# Mutating a nanobody against ribonuclease VapC

The target is ribonuclease VapC from Acidimicrobiia: MSAWPNCVAMSGDQWFLDASAFIKLLVAEPESEELVRLTDGSPLASSDLLRTEARRAVARQPAYVMRSCDELLAGVHKVRLTPALLDRAGRIPGPGLRSLHAIYVACAEQLGDDLAGFVSYDSRQLAAARELGIRTASPGVL

The starting binder is a nanobody, numbered sequentially along its chain: QVQLQESGGGLVQAGGSLRLSCAASGSIFSILNRGWYRQAPGKQREFVAISVYNVTSYAGSVKGRFTISRDNAKNTVYLQMNSLEPEDTAVYYCNVGVGGQEYWGQGTQVTVSA

Structure prediction before any mutation:
Amino acid sequence: MSAWPNCVAMSGDQWFLDASAFIKLLVAEPESEELVRLTDGSPLASSDLLRTEARRAVARQPAYVMRSCDELLAGVHKVRLTPALLDRAGRIPGPGLRSLHAIYVACAEQLGDDLAGFVSYDSRQLAAARELGIRTASPGVL
Amino acid sequence: QVQLQESGGGLVQAGGSLRLSCAASGSIFSILNRGWYRQAPGKQREFVAISVYNVTSYAGSVKGRFTISRDNAKNTVYLQMNSLEPEDTAVYYCNVGVGGQEYWGQGTQVTVSA
Repeated sequence: MSAWPNCVAMSGDQWFLDASAFIKLLVAEPESEELVRLTDGSPLASSDLLRTEARRAVARQPAYVMRSCDELLAGVHKVRLTPALLDRAGRIPGPGLRSLHAIYVACAEQLGDDLAGFVSYDSRQLAAARELGIRTASPGVL
Repeated sequence: QVQLQESGGGLVQAGGSLRLSCAASGSIFSILNRGWYRQAPGKQREFVAISVYNVTSYAGSVKGRFTISRDNAKNTVYLQMNSLEPEDTAVYYCNVGVGGQEYWGQGTQVTVSA
């Protein structure tokens, strides 16, 4: 579907994942089953940071995990890190929010109404996203 | 522990088809990664196909001819092999990732005659 120039009420269907959430699709952890259930059939989105962070995170795993990481990354829509986005990330409220987490939140904010939600397991990142009105989820957490 | 059992191998003429199955049993959690590898006599084991989450990837030599799929209710992964060539002759092994651990089946022989 082409992007529309006018405001049309669109239900977002993309799940935005940070690196820790993305890894749970590759390496089974207690949260993985519910995360797969939540996201199955939906498009995935993230930041260009994921290109680096995901691979760094699985570097010590068996070789098939890196192959899986490459294939799954190829199917994720990744928000580019423009100067404007990085400037915005630097201004996101929450003085305890670290730079990389702020960049993910800014990427999610840029996708706007295209999102079903922002999946994270980091409390400061979730709080920052909620302050900006972004729907959040932590599947598999009480 | 996960245990894997391959089946569906056999002898087929060039141009034919086979469907390999790999059933998983034992202490099974969500299976996130599924793969097929093969080893011809005197050669190193080589990658054939992998499925992770909702994406698939194939070795260039089998792309377009082989299809990996799964049935989660039966904990079974499949490899549909079409347009088989003598060069596809090998023992085929399934491989799954569960809980960050890698498990392998015993293998099933596929022989493609000219």

All structures and binding outcomes here are computational predictions, and none has been measured.

## Step 1: V55W

Judged against the starting design, our first running best, V55W is predicted to diminish binding. Val55, in CDR2, packs against Glu71 and Leu72 on a target helix. With tryptophan there, the complex cannot be modelled with confidence. The large indole ring probably does not fit where valine sits.

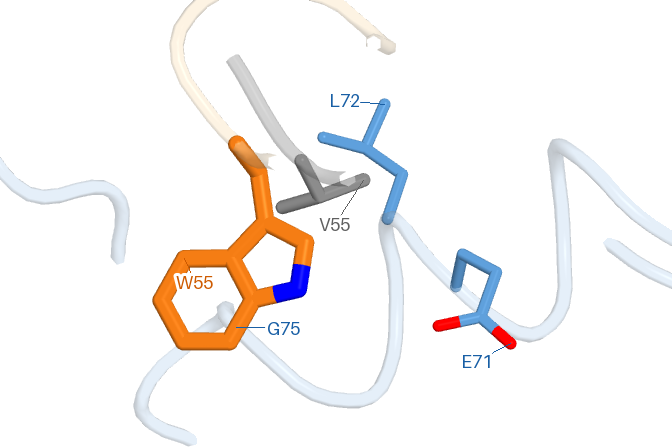
V55W beside target Glu71, Leu72 and Gly75, with the old side chain gray, the new one orange and target residues blue. Here and below, any dashes link polar atoms that lie close in one sampled model; the text follows the consensus of the predictions, so the two can differ.

## Step 2: G97K

G97K reduces predicted binding. Gly97, in CDR3, only grazes target Tyr64, and the lysine variant yields no reliable pose. Glycine has no side chain, so its value may lie in leaving room for the target or letting the loop bend.

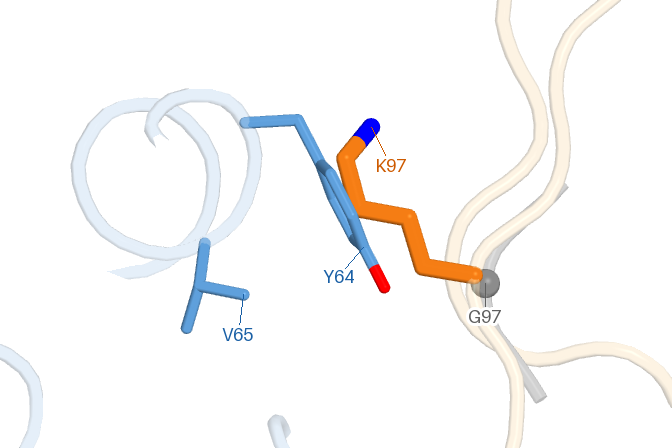
G97K laid onto the earlier design's pose, near target Tyr64 and Val65.

## Step 3: L32I

With L32I installed, the nanobody is expected to be a roughly equivalent binder. Leu32, in CDR1, lies against target Leu26, Val27 and Ala28, whereas isoleucine meets Leu25, Leu26, Ala28 and Ser32. One hydrophobic side chain appears to serve as well as the other, although binder Asn33 and Ser57 lose their hydrogen bonds to target Ser68 and Glu71, respectively. The mutation is not kept.

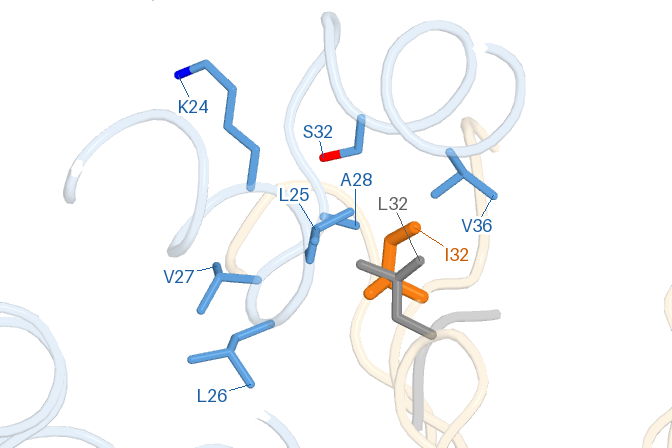
L32I with target residues including Leu25, Leu26, Val27, Ala28 and Ser32.

## Step 4: I50V

Relative to the running best, I50V confers little change in predicted binding. Ile50, in CDR2, packs against target Arg67, while the shorter valine just brushes Tyr64 and Ser68. The same two hydrogen bonds disappear as in step 3, but binder Val52 reaches target Leu26 and binder Gly100 forms a backbone-to-backbone hydrogen bond with target Ala28. Gains and losses may cancel, and Ile50 stays.

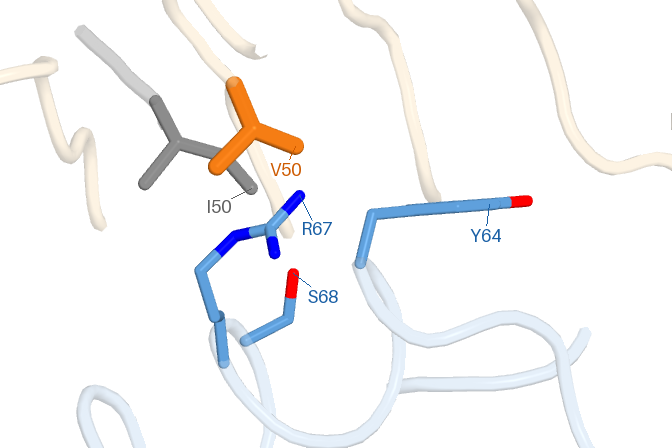
I50V near target Tyr64, Arg67 and Ser68.

## Step 5: V52R

The modelled effect of V52R is to weaken binding. Val52, in CDR2, rests on Ser68 of the target helix, and no dependable pose emerges with arginine. A long, charged side chain is probably hard to accommodate so close to the helix, particularly with the target's positive Arg67 nearby.

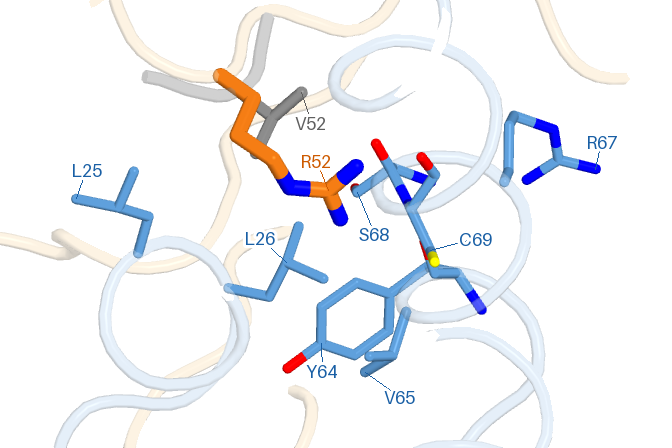
V52R laid onto the earlier design's pose, with target residues including Leu26, Tyr64, Arg67 and Ser68.

## Step 6: N33D

Carrying N33D, the nanobody is predicted to bind about as well as before. Asn33, in CDR1, packs against target Tyr64 and hydrogen-bonds to Ser68 and the Leu26 backbone. Aspartate, lacking the amide donor, keeps only the first two interactions. Binder Leu32 also leaves target Leu26 and Ala28, and framework Phe47 leaves target Arg67. These contacts seem dispensable, but the mutation offers no advantage and is dropped.

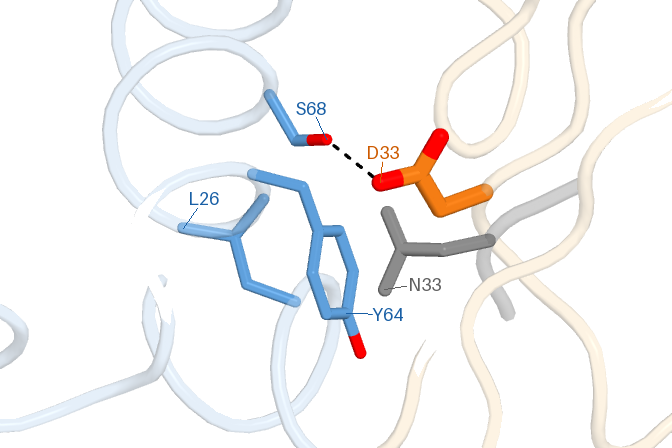
N33D near target Leu26, Tyr64 and Ser68.

## Step 7: Y53H

Judged against the running best, Y53H confers improved predicted binding. Tyr53, in CDR2, sits among target Leu25, Val36, Thr39, Leu44 and Leu72, and hydrogen-bonds to both the side chain and backbone of Thr39. Histidine gives up Leu72 and the backbone bond but keeps the rest.

Its neighbours also rearrange. Binder Val52 takes up target Leu72, binder Asn54 bonds to the backbone of target Ser42, and binder Val55 reaches target Gly75, while Val55 and Ser57 stop packing against target Glu71. The smaller ring may let the whole loop settle more comfortably. Y53H is carried forward.

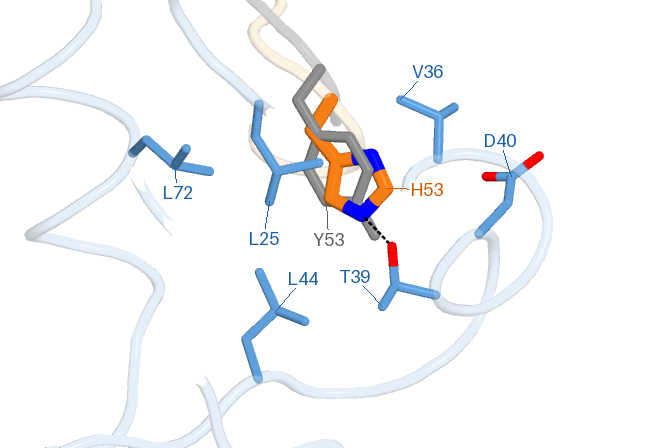
Y53H among target Leu25, Val36, Thr39, Asp40, Leu44 and Leu72.

## Step 8: N33T

N33T boosts predicted binding. In the running best, Asn33 packs against target Tyr64 and hydrogen-bonds to Ser68. Threonine lets go of Tyr64 but keeps the hydrogen bond and adds packing against Ser68. All three residues tried here can make that bond, so threonine's advantage probably comes from its compact, branched shape. N33T joins Y53H in the running best.

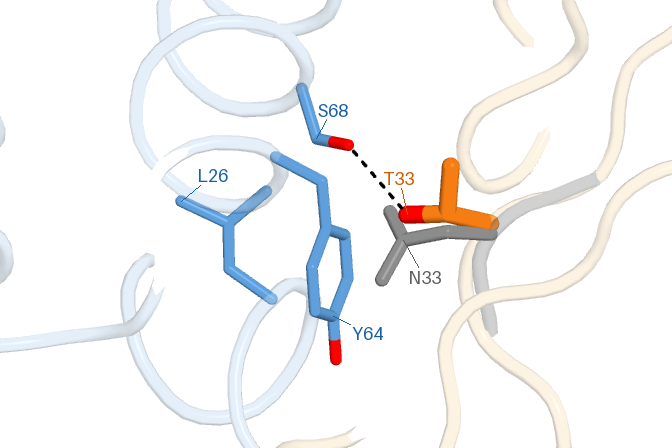
N33T beside target Leu26, Tyr64 and Ser68.

## Step 9: I31P

With I31P installed, the nanobody is expected to be a far superior binder. Ile31, in CDR1, makes no persistent contact, whereas proline packs against target Leu25, Leu26, Val27 and Ala28, where a helix runs into a loop. Binder Leu32 withdraws from the first three of these, and the backbone of binder Gly100 gains a hydrogen bond to target Tyr64.

Proline restricts the backbone and presents a small nonpolar ring, so it may both shape CDR1 and fit this hydrophobic patch. I31P is carried forward.

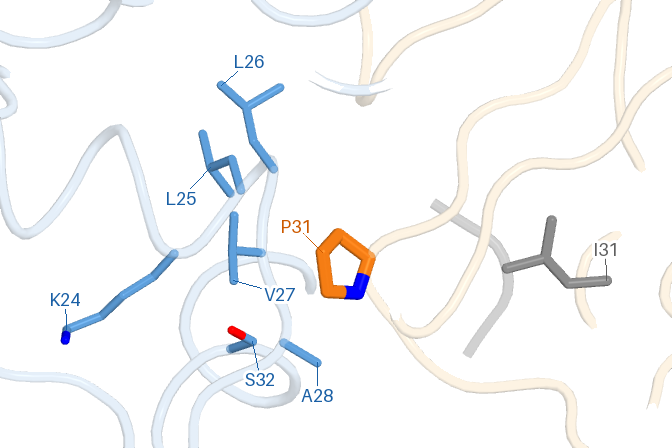
I31P with the old binder laid onto the new pose, beside target residues including Leu25, Leu26, Val27 and Ala28.

## Step 10: G99N

Compared with the running best, G99N makes little difference to predicted binding. Gly99, in CDR3, lightly touches target Tyr64, and asparagine is similarly glancing against Ala28 and Tyr64. There seems to be room for the amide but no firm partner for it. Gly99 is retained.

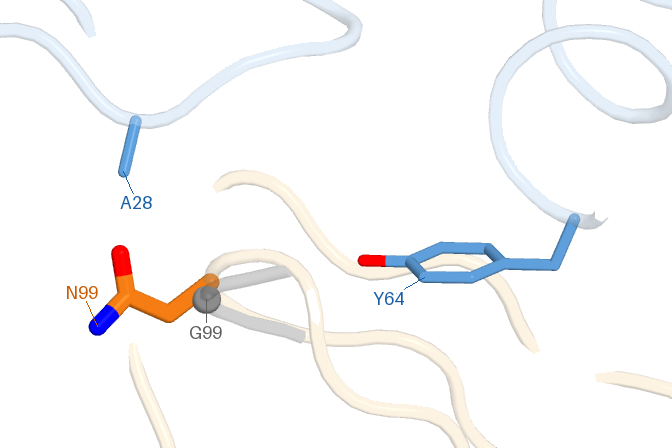
G99N near target Ala28 and Tyr64.

## Step 11: S30T

S30T leaves predicted binding essentially as it was. Ser30, in CDR1, lies against Val36 on a target helix. Threonine keeps that contact and adds Glu33, while binder His53 picks up target Asp40. Extra contacts need not bring a net gain, and the mutation is not adopted.

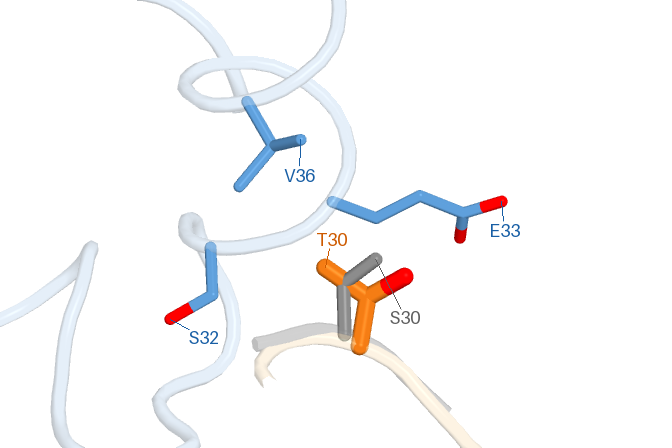
S30T beside target Ser32, Glu33 and Val36.

## Step 12: F29N

With F29N in place, the nanobody is modelled as an inferior binder. Phe29, in CDR1, packs against Ala28 in the target loop, but asparagine makes no lasting contact. The short polar side chain probably cannot replace the reach and nonpolar surface of the phenyl ring.

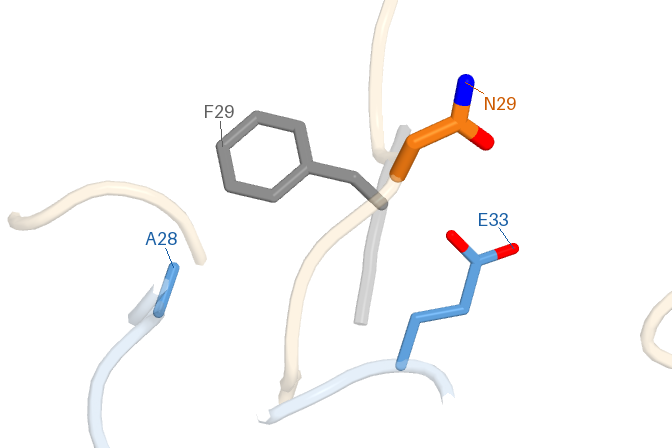
F29N near target Ala28 and Glu33.

## Step 13: P31E

Against the running best, P31E confers greatly diminished predicted binding. Pro31 covers the target stretch from Leu25 to Ala28, while glutamate holds no steady contact. The backbone hydrogen bond from binder Val98 to target Tyr64 also disappears. Neither isoleucine nor glutamate engages this patch, which suggests that proline's geometry matters, and a charge would suit the nonpolar surface poorly as well.

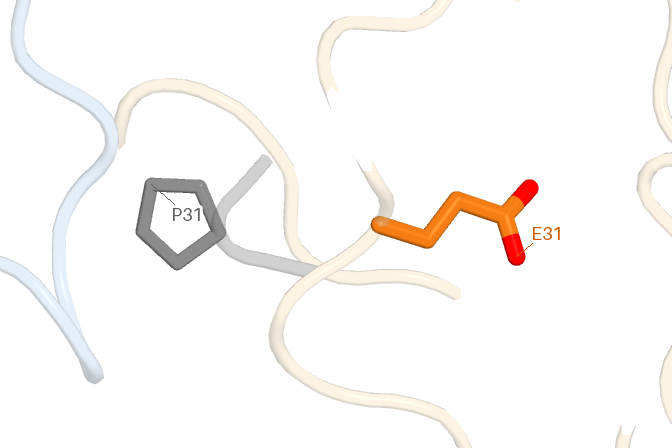
P31E with the old binder laid onto the new pose, and no target residue close enough to be drawn.

## Step 14: L32V

L32V has almost no effect on modelled binding. Since Pro31 took over the hydrophobic patch, binder Leu32 has had no consistent contact with the target, and valine has none either. Shortening a side chain that is off the interface apparently costs little. Leu32 stays.

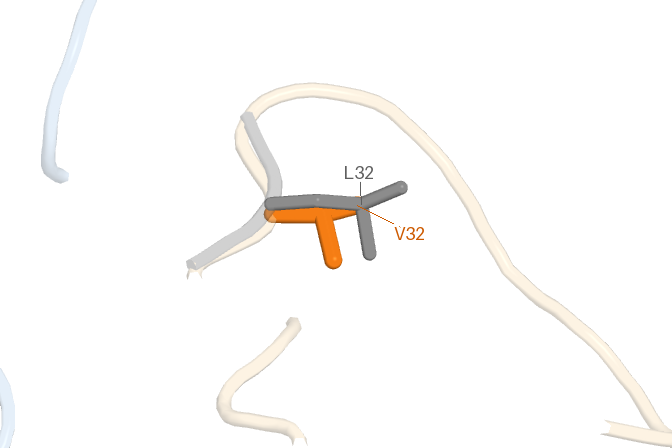
L32V, with no target residue close enough to be drawn.

## Step 15: S57F

Once S57F is installed, the nanobody is predicted to be a far poorer binder. Ser57, in CDR2, hydrogen-bonds to target Glu71, and the phenylalanine variant cannot be placed confidently. That bond vanished in steps 3 and 4 without a net penalty, so its loss may not be the whole cause. Setting a bulky nonpolar ring against a carboxylate probably contributes.

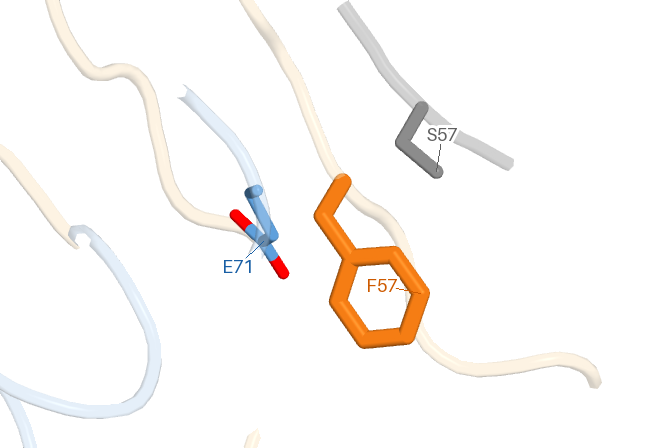
S57F beside target Glu71.

## Step 16: G97Y

Judged against the running best, G97Y sharply diminishes predicted binding. Gly97 still makes only a faint contact with target Tyr64, and tyrosine, like lysine, gives no trustworthy pose. Two chemically different large side chains fare badly here, which points to limited space or a need for glycine's flexibility.

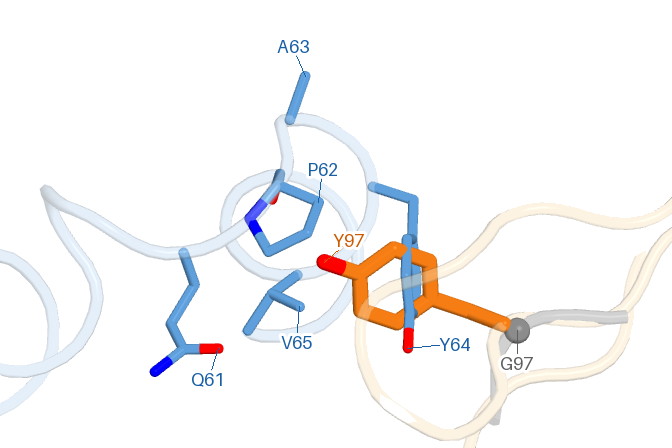
G97Y laid onto the earlier design's pose, near the target stretch from Gln61 to Val65.

## Step 17: I50Q

I50Q greatly reduces predicted binding. Ile50 now packs against target Glu71, whereas glutamine only skims Arg67, Ser68 and Glu71. The disturbance spreads to CDR1, where binder Phe29 loses target Ala28 and binder Pro31 cedes target Leu25 and Leu26 to binder Leu32. Binder Val55 regains target Glu71, evidently without making up the loss.

Valine also made only light contact at position 50, yet was tolerated in the starting design. A branched, nonpolar side chain may therefore matter more for seating the binder than for any single contact.

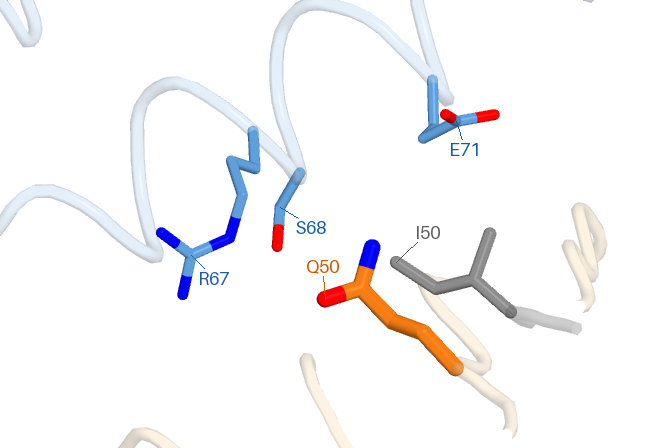
I50Q near target Arg67, Ser68 and Glu71.

## Step 18: G100L

With G100L installed, the nanobody is expected to bind less well. Gly100, in CDR3, hydrogen-bonds through its backbone to target Tyr64, while leucine packs against target Pro62 instead. Binder Val98 also loses its backbone bond to Tyr64, although binder Gly99 gains one. The added side chain probably pushes the loop into a less favorable arrangement, and Gly100 is retained.

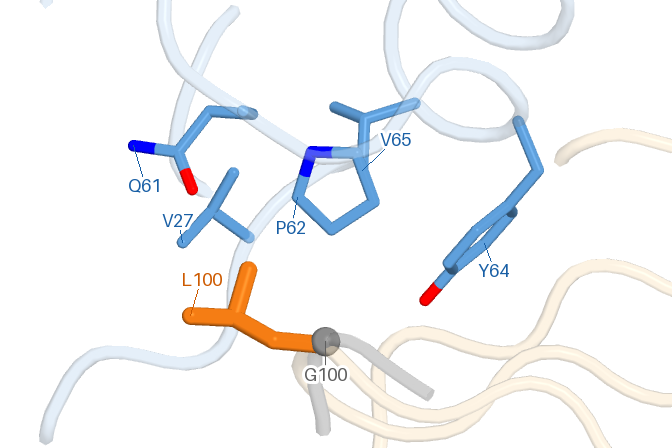
G100L with target residues including Val27, Pro62 and Tyr64.

## The final design

The best design overall combines Y53H, N33T and I31P. It is predicted to bind far better than the starting nanobody, and its interface is modelled with confidence.

Its sequence is: QVQLQESGGGLVQAGGSLRLSCAASGSIFSPLTRGWYRQAPGKQREFVAISVHNVTSYAGSVKGRFTISRDNAKNTVYLQMNSLEPEDTAVYYCNVGVGGQEYWGQGTQVTVSA

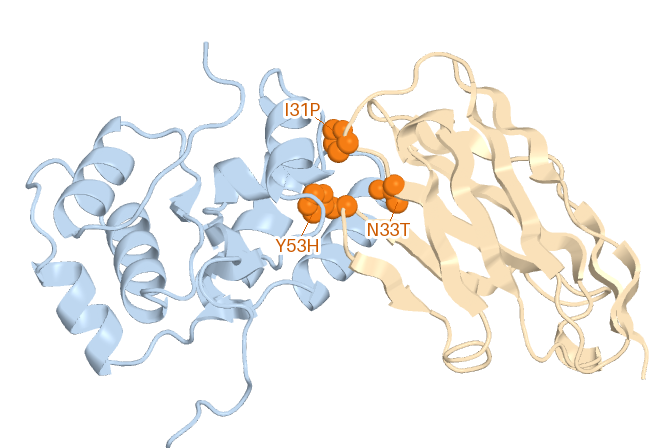
The whole final complex, with the target pale blue, the binder pale orange and the side chains that differ from the start as orange spheres.

## What the target wants from a binder

In CDR1, the predictions favor nonpolar cover for the target stretch from Leu25 to Ala28. Proline at binder position 31 gives the largest gain, supported by phenylalanine at 29. Threonine at 33 both packs against target Ser68 and hydrogen-bonds to it. Binder positions 30 and 32 tolerate conservative changes.

In CDR2, they favor histidine over tyrosine at 53, fitting among target Leu25, Val36 and Thr39 and hydrogen-bonding to the threonine. Branched hydrophobic residues at binder positions 50, 52 and 55 suit the target helix from Ser68 to Gly75, and a small polar serine at 57 suits target Glu71.

In CDR3, they favor glycine at 97 and 100, with the backbones of Val98 and Gly100 bonding to target Tyr64, while position 99 also accepts asparagine. The final model further includes the hydrogen bond from binder Asn54 to target Ser42 and two salt bridges, from binder Arg70 to target Asp40 and from binder Glu102 to target Arg67, though no mutation tests these directly.

The predictions argue against bulky side chains at binder positions 52, 55, 57, 97 and 100, and against polar or charged replacements at 29, 31 and 50. Overall, they favor compact side chains that let the loops lie close to the target.